User: An arginine in a surface loop stands out at this site, which also takes in hydrophobic side chains from nearby strands and helices. The target is an Fe/B12 periplasmic-binding domain-containing protein from a Candidatus Rokubacteria bacterium, possibly just one domain of it.

Target sequence: MTARFTVDDLARPLALDRGARRIVSLAPACTECLIALGALDRLVGVEEHSDLPELGQVPRVGGFKHVDLDAVVALAPDLVVAASLHALTSAPALASRGVPVFVMRPHTLNDLVHGMARLAAIIGPMATPAARRASSMI

Starting minibinder, 90 residues: MSLLELASILASAGDLESAEETLKVAKKYVKQYKEVGVSPKDVYEFHLKDAKSKDEEDREIGKYALKRSKKYLKKIEESGKVKKFKKLFQ

Backbone model:
């Protein structure tokens, strides 16, 4: 079991005793990034506007502007992945409840690539060659 | 590297009460961020890019982080421990 550390796109530190096993995504773009990193089977919640067929019956946790924080916490996530609009609202509220939050905020394609690599670092091993390839291609 | 860049790593820290606690957190973060390829200069640039963004929410986030960075810079300068902080970027 390996402790993991990363930094999100707001330069906020995140540490987990092990990789993220139960992930909630608060935005469609975050969900797409997590799927691209090979973390689909770790998604335990997504926001209600994510309509990708791959998601099947993954629970919804409200709209991306009006996150149902109690629903998120009830899913017992070890990581929440959020967008910039959550940075001053839902993310601090979740952090105060002990839920680590990685905020994604790329300004450029290069920022997206590096940020996804940092996200992959906290998620932990998956189909590692595929996840590493997807991270480097974006 | 400047003390402002070092202080920018602390922008996401809680309200640290003492200079000793601040130095301890700064040492921890400099090491941990380096392990994931993020320097103090990179952190300052993250905050600066946000503060200059066309998006109002991005600007608010960046300006808040820069304000906290300046708060910690002042705290470092007033601590009497500037040399100890400067050793962290060597």
């Amino acid at each position: 079991m390996t402790a993991r550390f990363t930094v999100d796109d707001l330069a906020r530190p995140l540490a987990l005793d092990r990789g993220a096993r139960r992930i909630v995504s608060l935005a469609p773009a975050c969900t797409e990034c997590l799927i691209a990193l090979g973390a689909l089977d770790r998604l335990v919640g997504v926001e209600e506007h994510s309509d990708l067929p791959e998601l099947g019956q993954v629970p919804r946790v409200g709209g991306f502007k009006h996150v149902d924080l109690d629903a998120v916490v009830a899913l017992a996530p070890d990581l929440v992945v959020a967008a910039s609009l959550h940075a001053l609202t839902s993310a601090p509220a979740l952090a105060s409840r002990g839920v680590p939050v990685f905020v994604m905020r790329p300004h450029t394609l290069n920022d997206l690539v590096h940020g996804m690599a940092r996200l992959a670092a906290i998620i932990g091993p998956m189909a590692t060659p595929a996840a590493r390839r997807a991270s480097s291609m974006i | 590297m400047s003390l402002l860049e070092l202080a920018s790593i602390l922008a996401s820290a809680g309200d640290l009460e003492s200079a000793e606690e601040t130095l301890k957190v700064a040492k921890k973060y400099v090491k941990q961020y380096k392990e994931v390829g993020v320097s103090p200069k990179d952190v300052y640039e993250f905050h600066l890019k946000d503060a200059k963004s066309k998006d109002e929410e991005d600007r608010e986030i960046g300006k808040y982080a820069l304000k906290r960075s300046k708060k910690y810079l002042k705290k470092i300068e007033e601590s009497g421990k500037v040399k100890k902080f400067k050793k962290l970027f060597q």

What kind of evidence is there on changes to this binder?

Reply: Every structure and binding effect here is predicted by computation, and none is measured in a laboratory. Each round compares a substitution with the baseline, the best design up to that point.

User: The first round is D58L, in the binder's fourth helix. Asp58 lies against that target arginine, Arg105, and forms a salt bridge with it. What happens?

Reply: Computed binding goes down sharply, and the variant has no reliable pose. Leucine is similar in size to aspartate but uncharged, so losing the salt bridge is a likely cause.

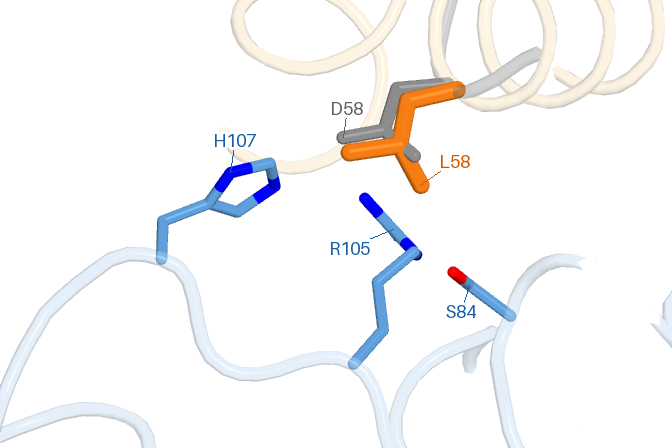
D58L near target Ser84, Arg105 and His107, with the old side chain gray, the new one orange and target residues blue. Dashes in these pictures mark polar contacts in a single prediction; the description keeps to bonds found in a majority of the models.

User: On the same helix, Ile61 rests against the target's Ser84, Ala87, Leu88 and Arg105. How does I61K fare?

Reply: It ranks far lower, with no dependable placement on the target. Isoleucine seems to fit this partly hydrophobic patch, whereas lysine would bring a positive charge into it, close to Arg105.

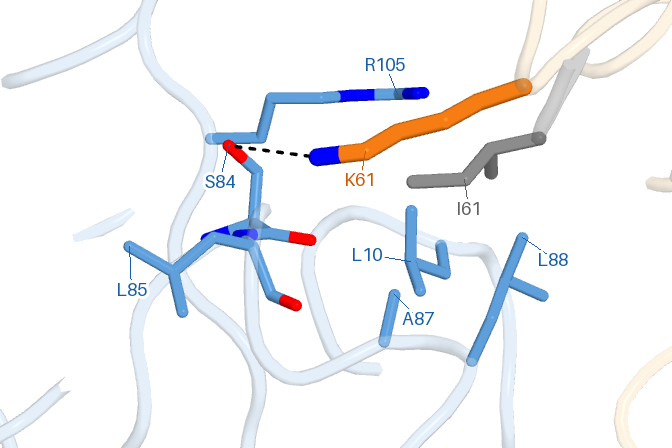
I61K with target Leu10, Ser84, Ala87, Leu88 and Arg105.

User: What about D58E, again at the aspartate paired with target Arg105?

Reply: It is far inferior by the score, and its binding mode is uncertain. Glutamate keeps the charge but is one methylene longer, which suggests that the reach of the acid matters too.

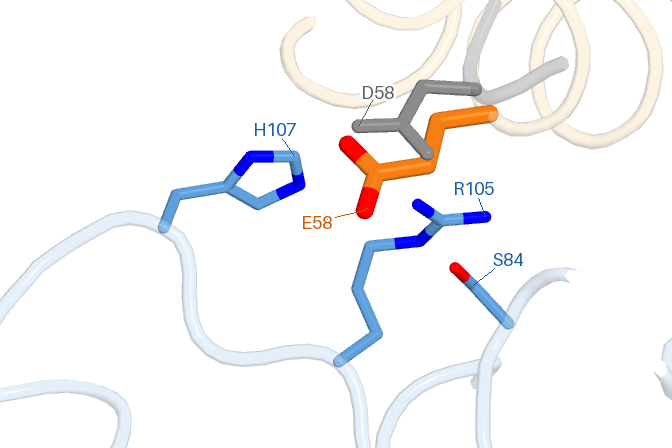
D58E laid onto the baseline pose, near target Ser84, Arg105 and His107.

User: In the binder's second helix, Gln32 touches the target's Phe5. What does Q32F do?

Reply: Computed binding goes down steeply. Two aromatic rings might be expected to pair well, but no trustworthy pose emerges to show what they do. Losing glutamine's polar tip is one possible cost.

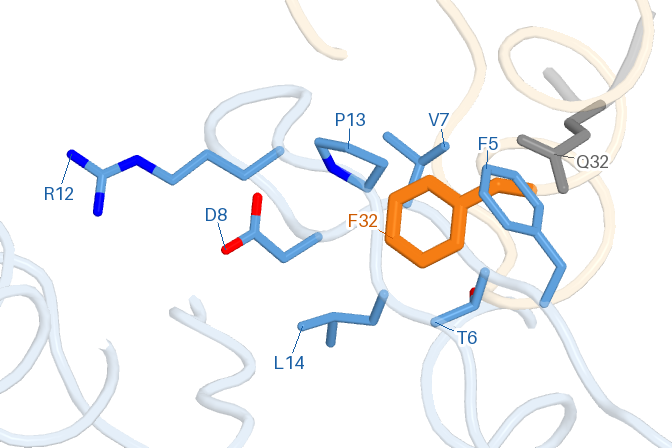
Q32F laid onto the baseline pose, near target Phe5, Val7, Pro13 and Leu14.

User: Val43, in the binder's third helix, contacts the target's Ala11. And V43Y?

Reply: The design ranks much lower and cannot be placed with confidence. Tyrosine may be too bulky for the space that valine occupies.

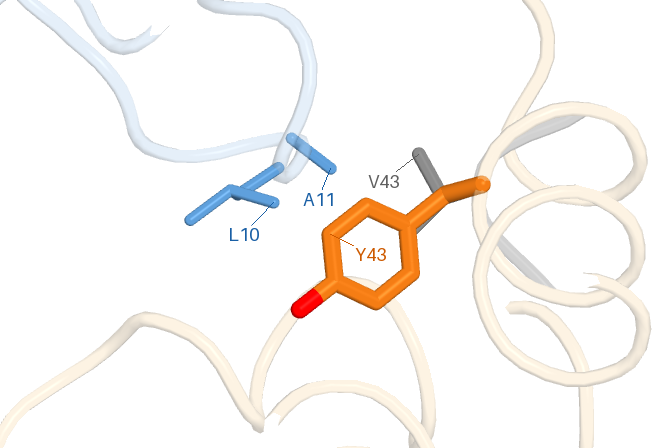
V43Y laid onto the baseline pose, beside target Leu10 and Ala11.

User: The binder's own Ala11, in its first helix, has no consistent contact with the target. What comes of A11W?

Reply: Computed binding goes up greatly, and this becomes the baseline. Trp11 lies against the target's Leu10 and Arg12, probably because its broad ring spans a gap that alanine cannot.

The pose also shifts. The binder's Gln32 gains contact with target Ala15, and its Glu35 with target Phe5. Binder Val36 trades target Val7 for Thr6, while binder Tyr33 stops packing against target Phe5 and Ala11. The benefit may come partly from this rearrangement.

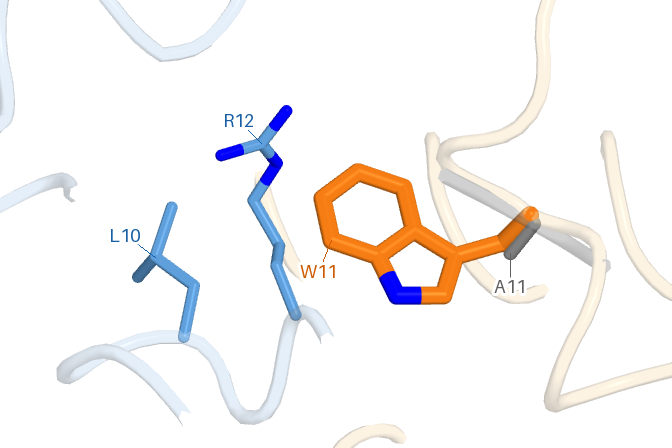
A11W with target Leu10 and Arg12, the old binder laid onto the new pose.

User: With Trp11 in place, Phe46 in the binder's third helix covers the target's Leu10 and Ala11. How does F46E compare?

Reply: It is inferior by the score. Glu46 forms a salt bridge with target Arg105, and binder Val38 meets target Val7, but the ring's packing is gone. The new charge pair apparently does not make up for that hydrophobic cover.

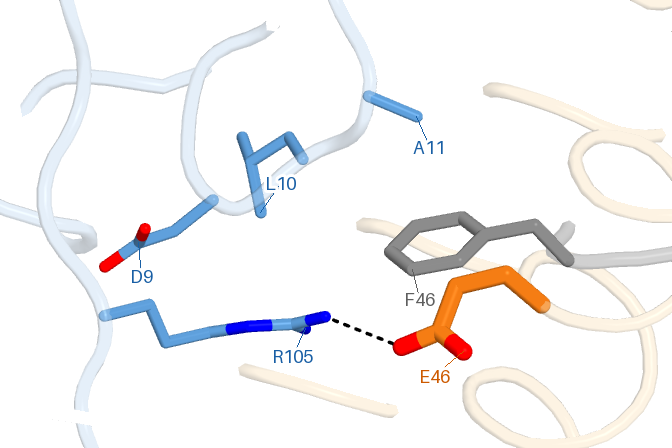
F46E with target Asp9, Leu10, Ala11 and Arg105.

User: Glu57, in the binder's fourth helix, touches the target's Ser84 and hydrogen bonds to it. Does E57Q change anything?

Reply: Computed binding stays about level, so the baseline keeps Glu57. Glutamine makes the same contact and hydrogen bond, suggesting that the negative charge is dispensable.

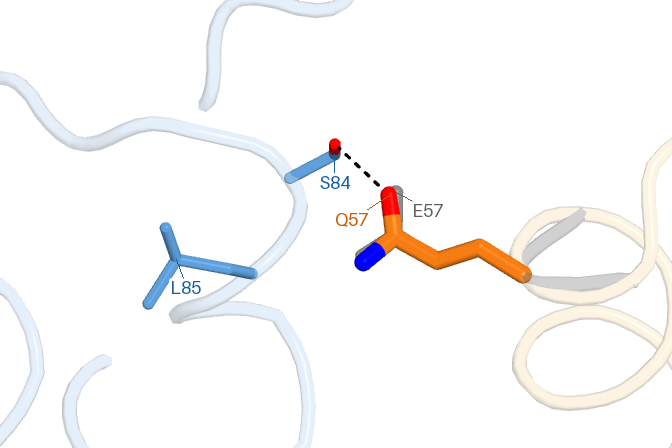
E57Q beside target Ser84 and Leu85.

User: And E57R, which reverses the charge of that partner of target Ser84?

Reply: It ranks about the same and is not adopted. Arg57 lies along the target's Ser84 and Leu85 without the hydrogen bond. The position seems tolerant of long polar side chains, whatever their charge.

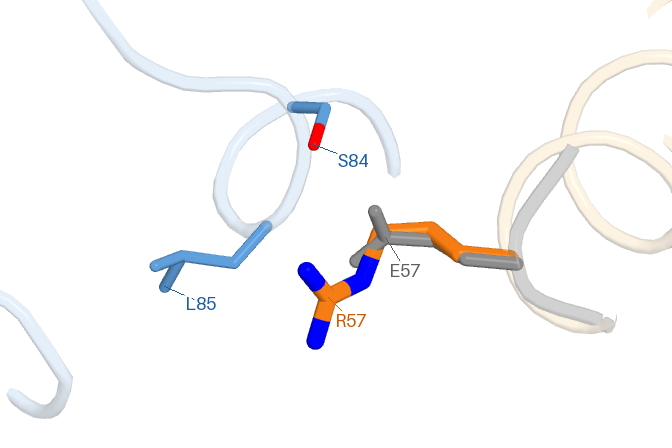
E57R beside target Ser84 and Leu85.

User: Binder Ile61 now nestles among the target's Leu10, Ala87 and Leu88. What is the result of I61F?

Reply: Computed binding goes down heavily, and no convincing pose is found. Taken with the lysine result, this suggests that the patch needs a compact shape as well as hydrophobic character.

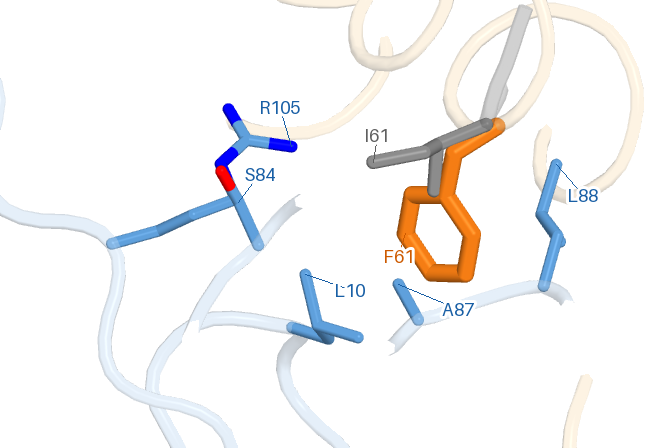
I61F with target Leu10, Ser84, Ala87, Leu88 and Arg105.

User: Ser12, in a binder loop, touches the target's Arg12. What about S12V?

Reply: The two designs are roughly equal by the score, and serine stays. Valine also touches Arg12, and binder Glu60 picks up target Leu88. The serine hydroxyl seems to contribute little.

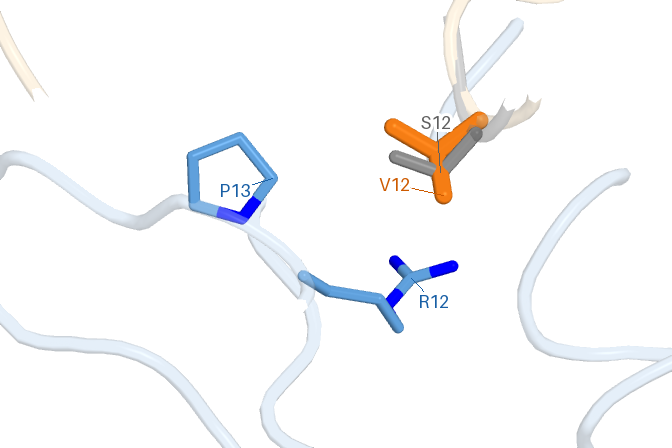
S12V next to target Arg12 and Pro13.

User: F46W enlarges the binder ring that sits on target Leu10 and Ala11. How does it rank?

Reply: It ranks far lower. Trp46 keeps those partners and adds target Asp9, while binder Val43 meets target Ala11 and binder Glu60 meets target Leu88. The contacts do not explain the drop, though the larger ring may fit awkwardly. Touching more of the target does not ensure better predicted binding.

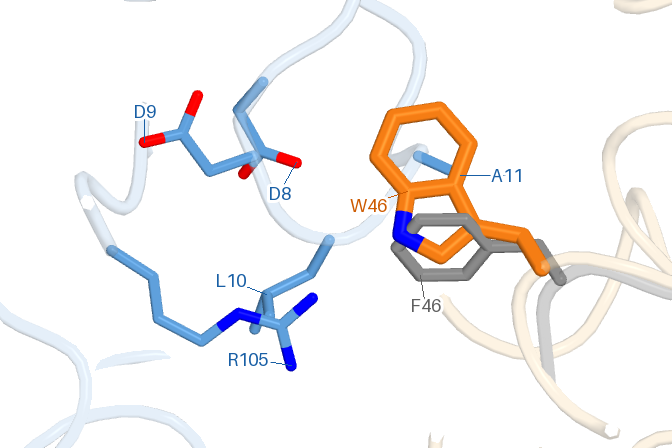
F46W with target Asp9, Leu10, Ala11 and Arg105.

User: Glu35, in the binder's second helix, lies against the target's Phe5. What does E35V do?

Reply: The variant is much inferior by the score. The pose moves, leaving Val35 away from Phe5 and only grazing target Val113, while binder Glu60 reaches target Leu88. A short, branched side chain may be a poor substitute for glutamate's flexible stem, and it is less suited to a helix.

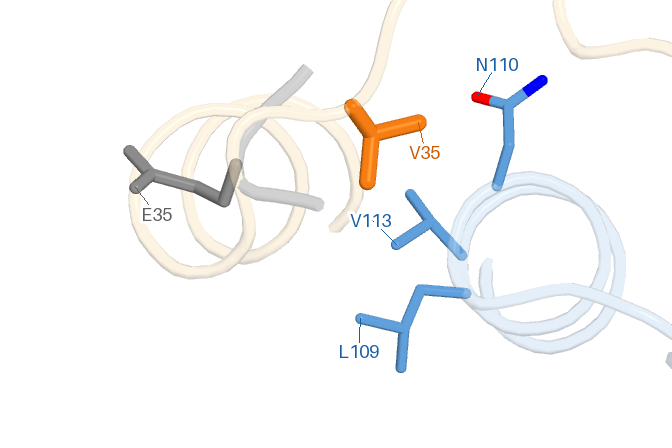
E35V with target Leu109, Asn110 and Val113, the old binder laid onto the new pose.

User: What if that same neighbor of target Phe5 changes by E35K?

Reply: Computed binding is essentially unchanged, and Glu35 is retained. Lysine still lies on Phe5. An unbranched stem with a polar end seems to matter more than the sign of the charge.

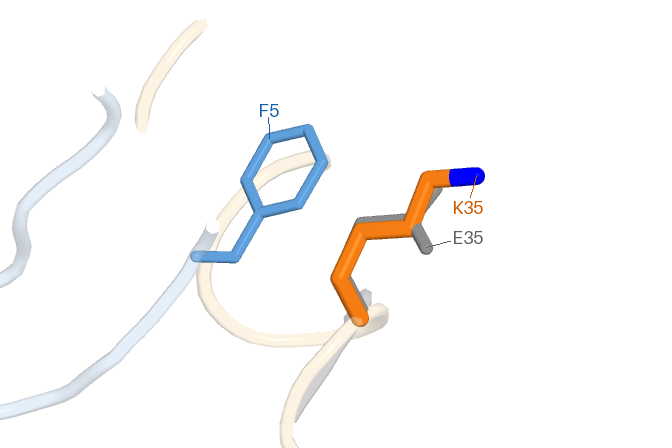
E35K against target Phe5.

User: Binder Gln32 currently contacts the target's Phe5 and Ala15. How does Q32E turn out?

Reply: Computed binding goes down a long way. Glu32 keeps Phe5 but loses Ala15. Since the shape hardly changes, the likely problem is a negative charge on a nonpolar surface.

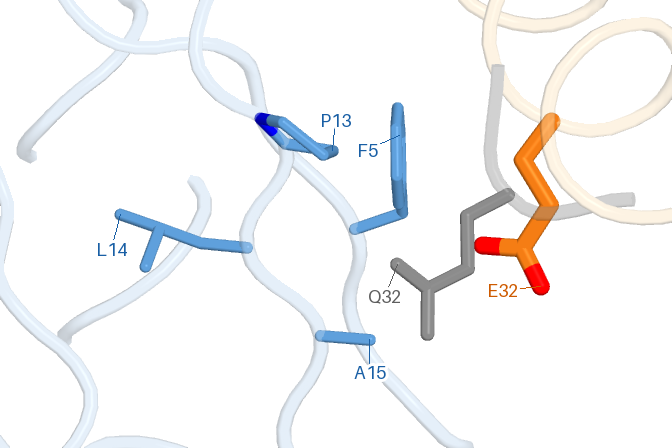
Q32E with target Phe5, Pro13, Leu14 and Ala15.

User: In this baseline, binder Asp58 has its salt bridge to target Arg105 and a hydrogen bond to target His107. What happens with D58W?

Reply: It ranks much lower. The pose shifts, and Trp58 rests against Arg105 and His107 with neither polar interaction. Along with the leucine and glutamate results, this points to a need for a short acid.

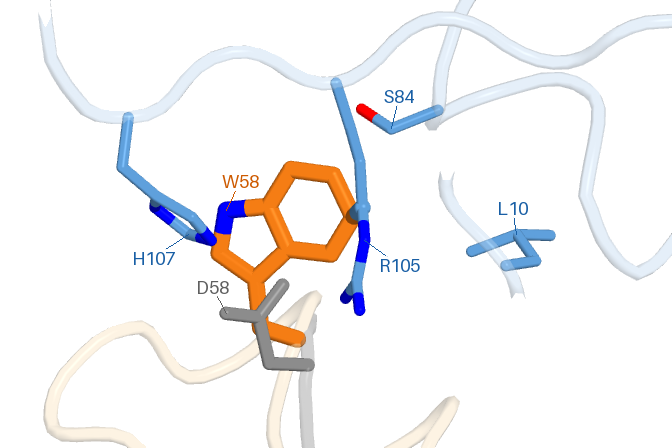
D58W with target Leu10, Ser84, Arg105 and His107.

User: What about Q32Y, at the binder glutamine touching target Phe5 and Ala15?

Reply: It is superior by the score and becomes the baseline. Tyr32 spreads across the target's Phe5, Pro13, Leu14 and Ala15. Binder Trp11 now touches target Ala11 and hydrogen bonds to its backbone, and the backbone of binder Asp15 hydrogen bonds to target Ser96.

Tyrosine plausibly covers this nonpolar surface while keeping an uncharged polar tip. Phenylalanine ranks far lower here, but that comparison predates Trp11 and the shifted pose, so the hydroxyl cannot be singled out as the difference.

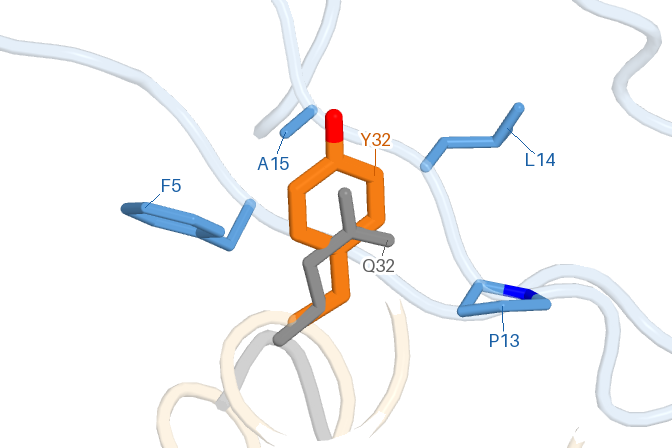
Q32Y with target Phe5, Pro13, Leu14 and Ala15.

User: With Trp11 and Tyr32 in the binder, Glu35 still lies on target Phe5. How does E35I do?

Reply: Computed binding goes down. Ile35 reaches Phe5, but binder Trp11 loses its contact and hydrogen bond with target Ala11, and the bond from binder Asp15 to target Ser96 disappears. Like valine, isoleucine is nonpolar and branches near the backbone, which may unsettle how the helix sits.

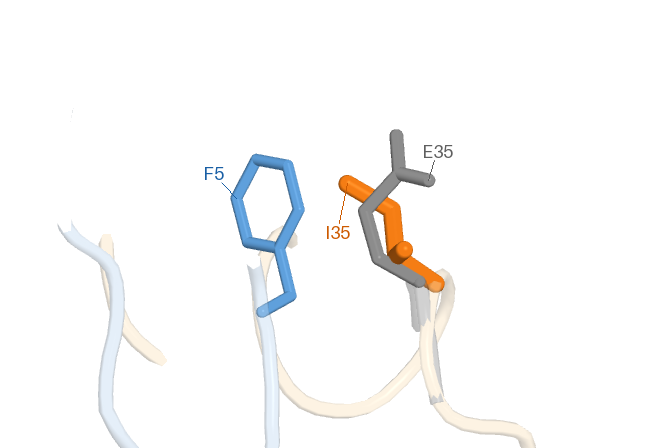
E35I against target Phe5.

User: Next door, binder Val36 contacts the target's Phe5 and Thr6. What is the effect of V36T?

Reply: It is far inferior by the score. Thr36 keeps those contacts and adds target Val7, but binder Trp11 loses its packing and hydrogen bond with target Ala11, and binder Lys31 comes off target Phe5. Threonine has nearly valine's shape, so a hydroxyl in a hydrophobic spot is the likely cost.

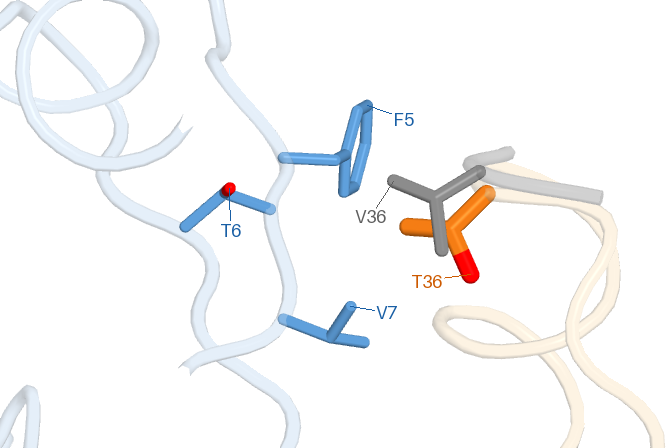
V36T with target Phe5, Thr6 and Val7.

User: Which design is best overall?

Reply: The one carrying A11W and Q32Y. It ranks far higher than the start, and its interface is predicted with confidence.

Final sequence: MSLLELASILWSAGDLESAEETLKVAKKYVKYYKEVGVSPKDVYEFHLKDAKSKDEEDREIGKYALKRSKKYLKKIEESGKVKKFKKLFQ

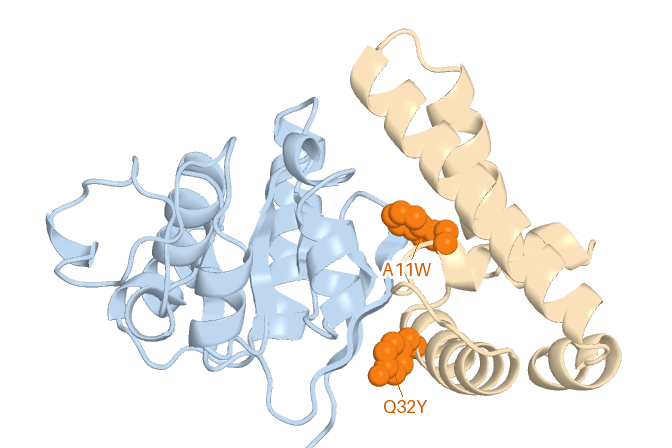
The final complex, with the target pale blue, the binder pale orange and side chains that differ from the start as orange spheres.

User: So what does this target want from a binder?

Reply: The predictions favor close-fitting cover of the target's stretch from Phe5 to Ala15. In the binder, that means Trp11 against target Leu10 and Arg12, Tyr32 across target Phe5 and Pro13 to Ala15, Val36 on target Phe5 and Thr6, and Phe46 over target Leu10 and Ala11. They also favor the compact, hydrophobic Ile61 among target Leu10, Ala87 and Leu88, and the short acid Asp58 facing target Arg105 and His107.

Binder position 35 does best with a long, unbranched side chain of either charge, while positions 12 and 57 tolerate the changes tried. The predictions argue against larger aromatic side chains at binder positions 43, 46 and 61, an acid at 32 or 46, a positive charge at 61, a hydroxyl at 36, valine or isoleucine at 35, and lengthening or neutralizing Asp58.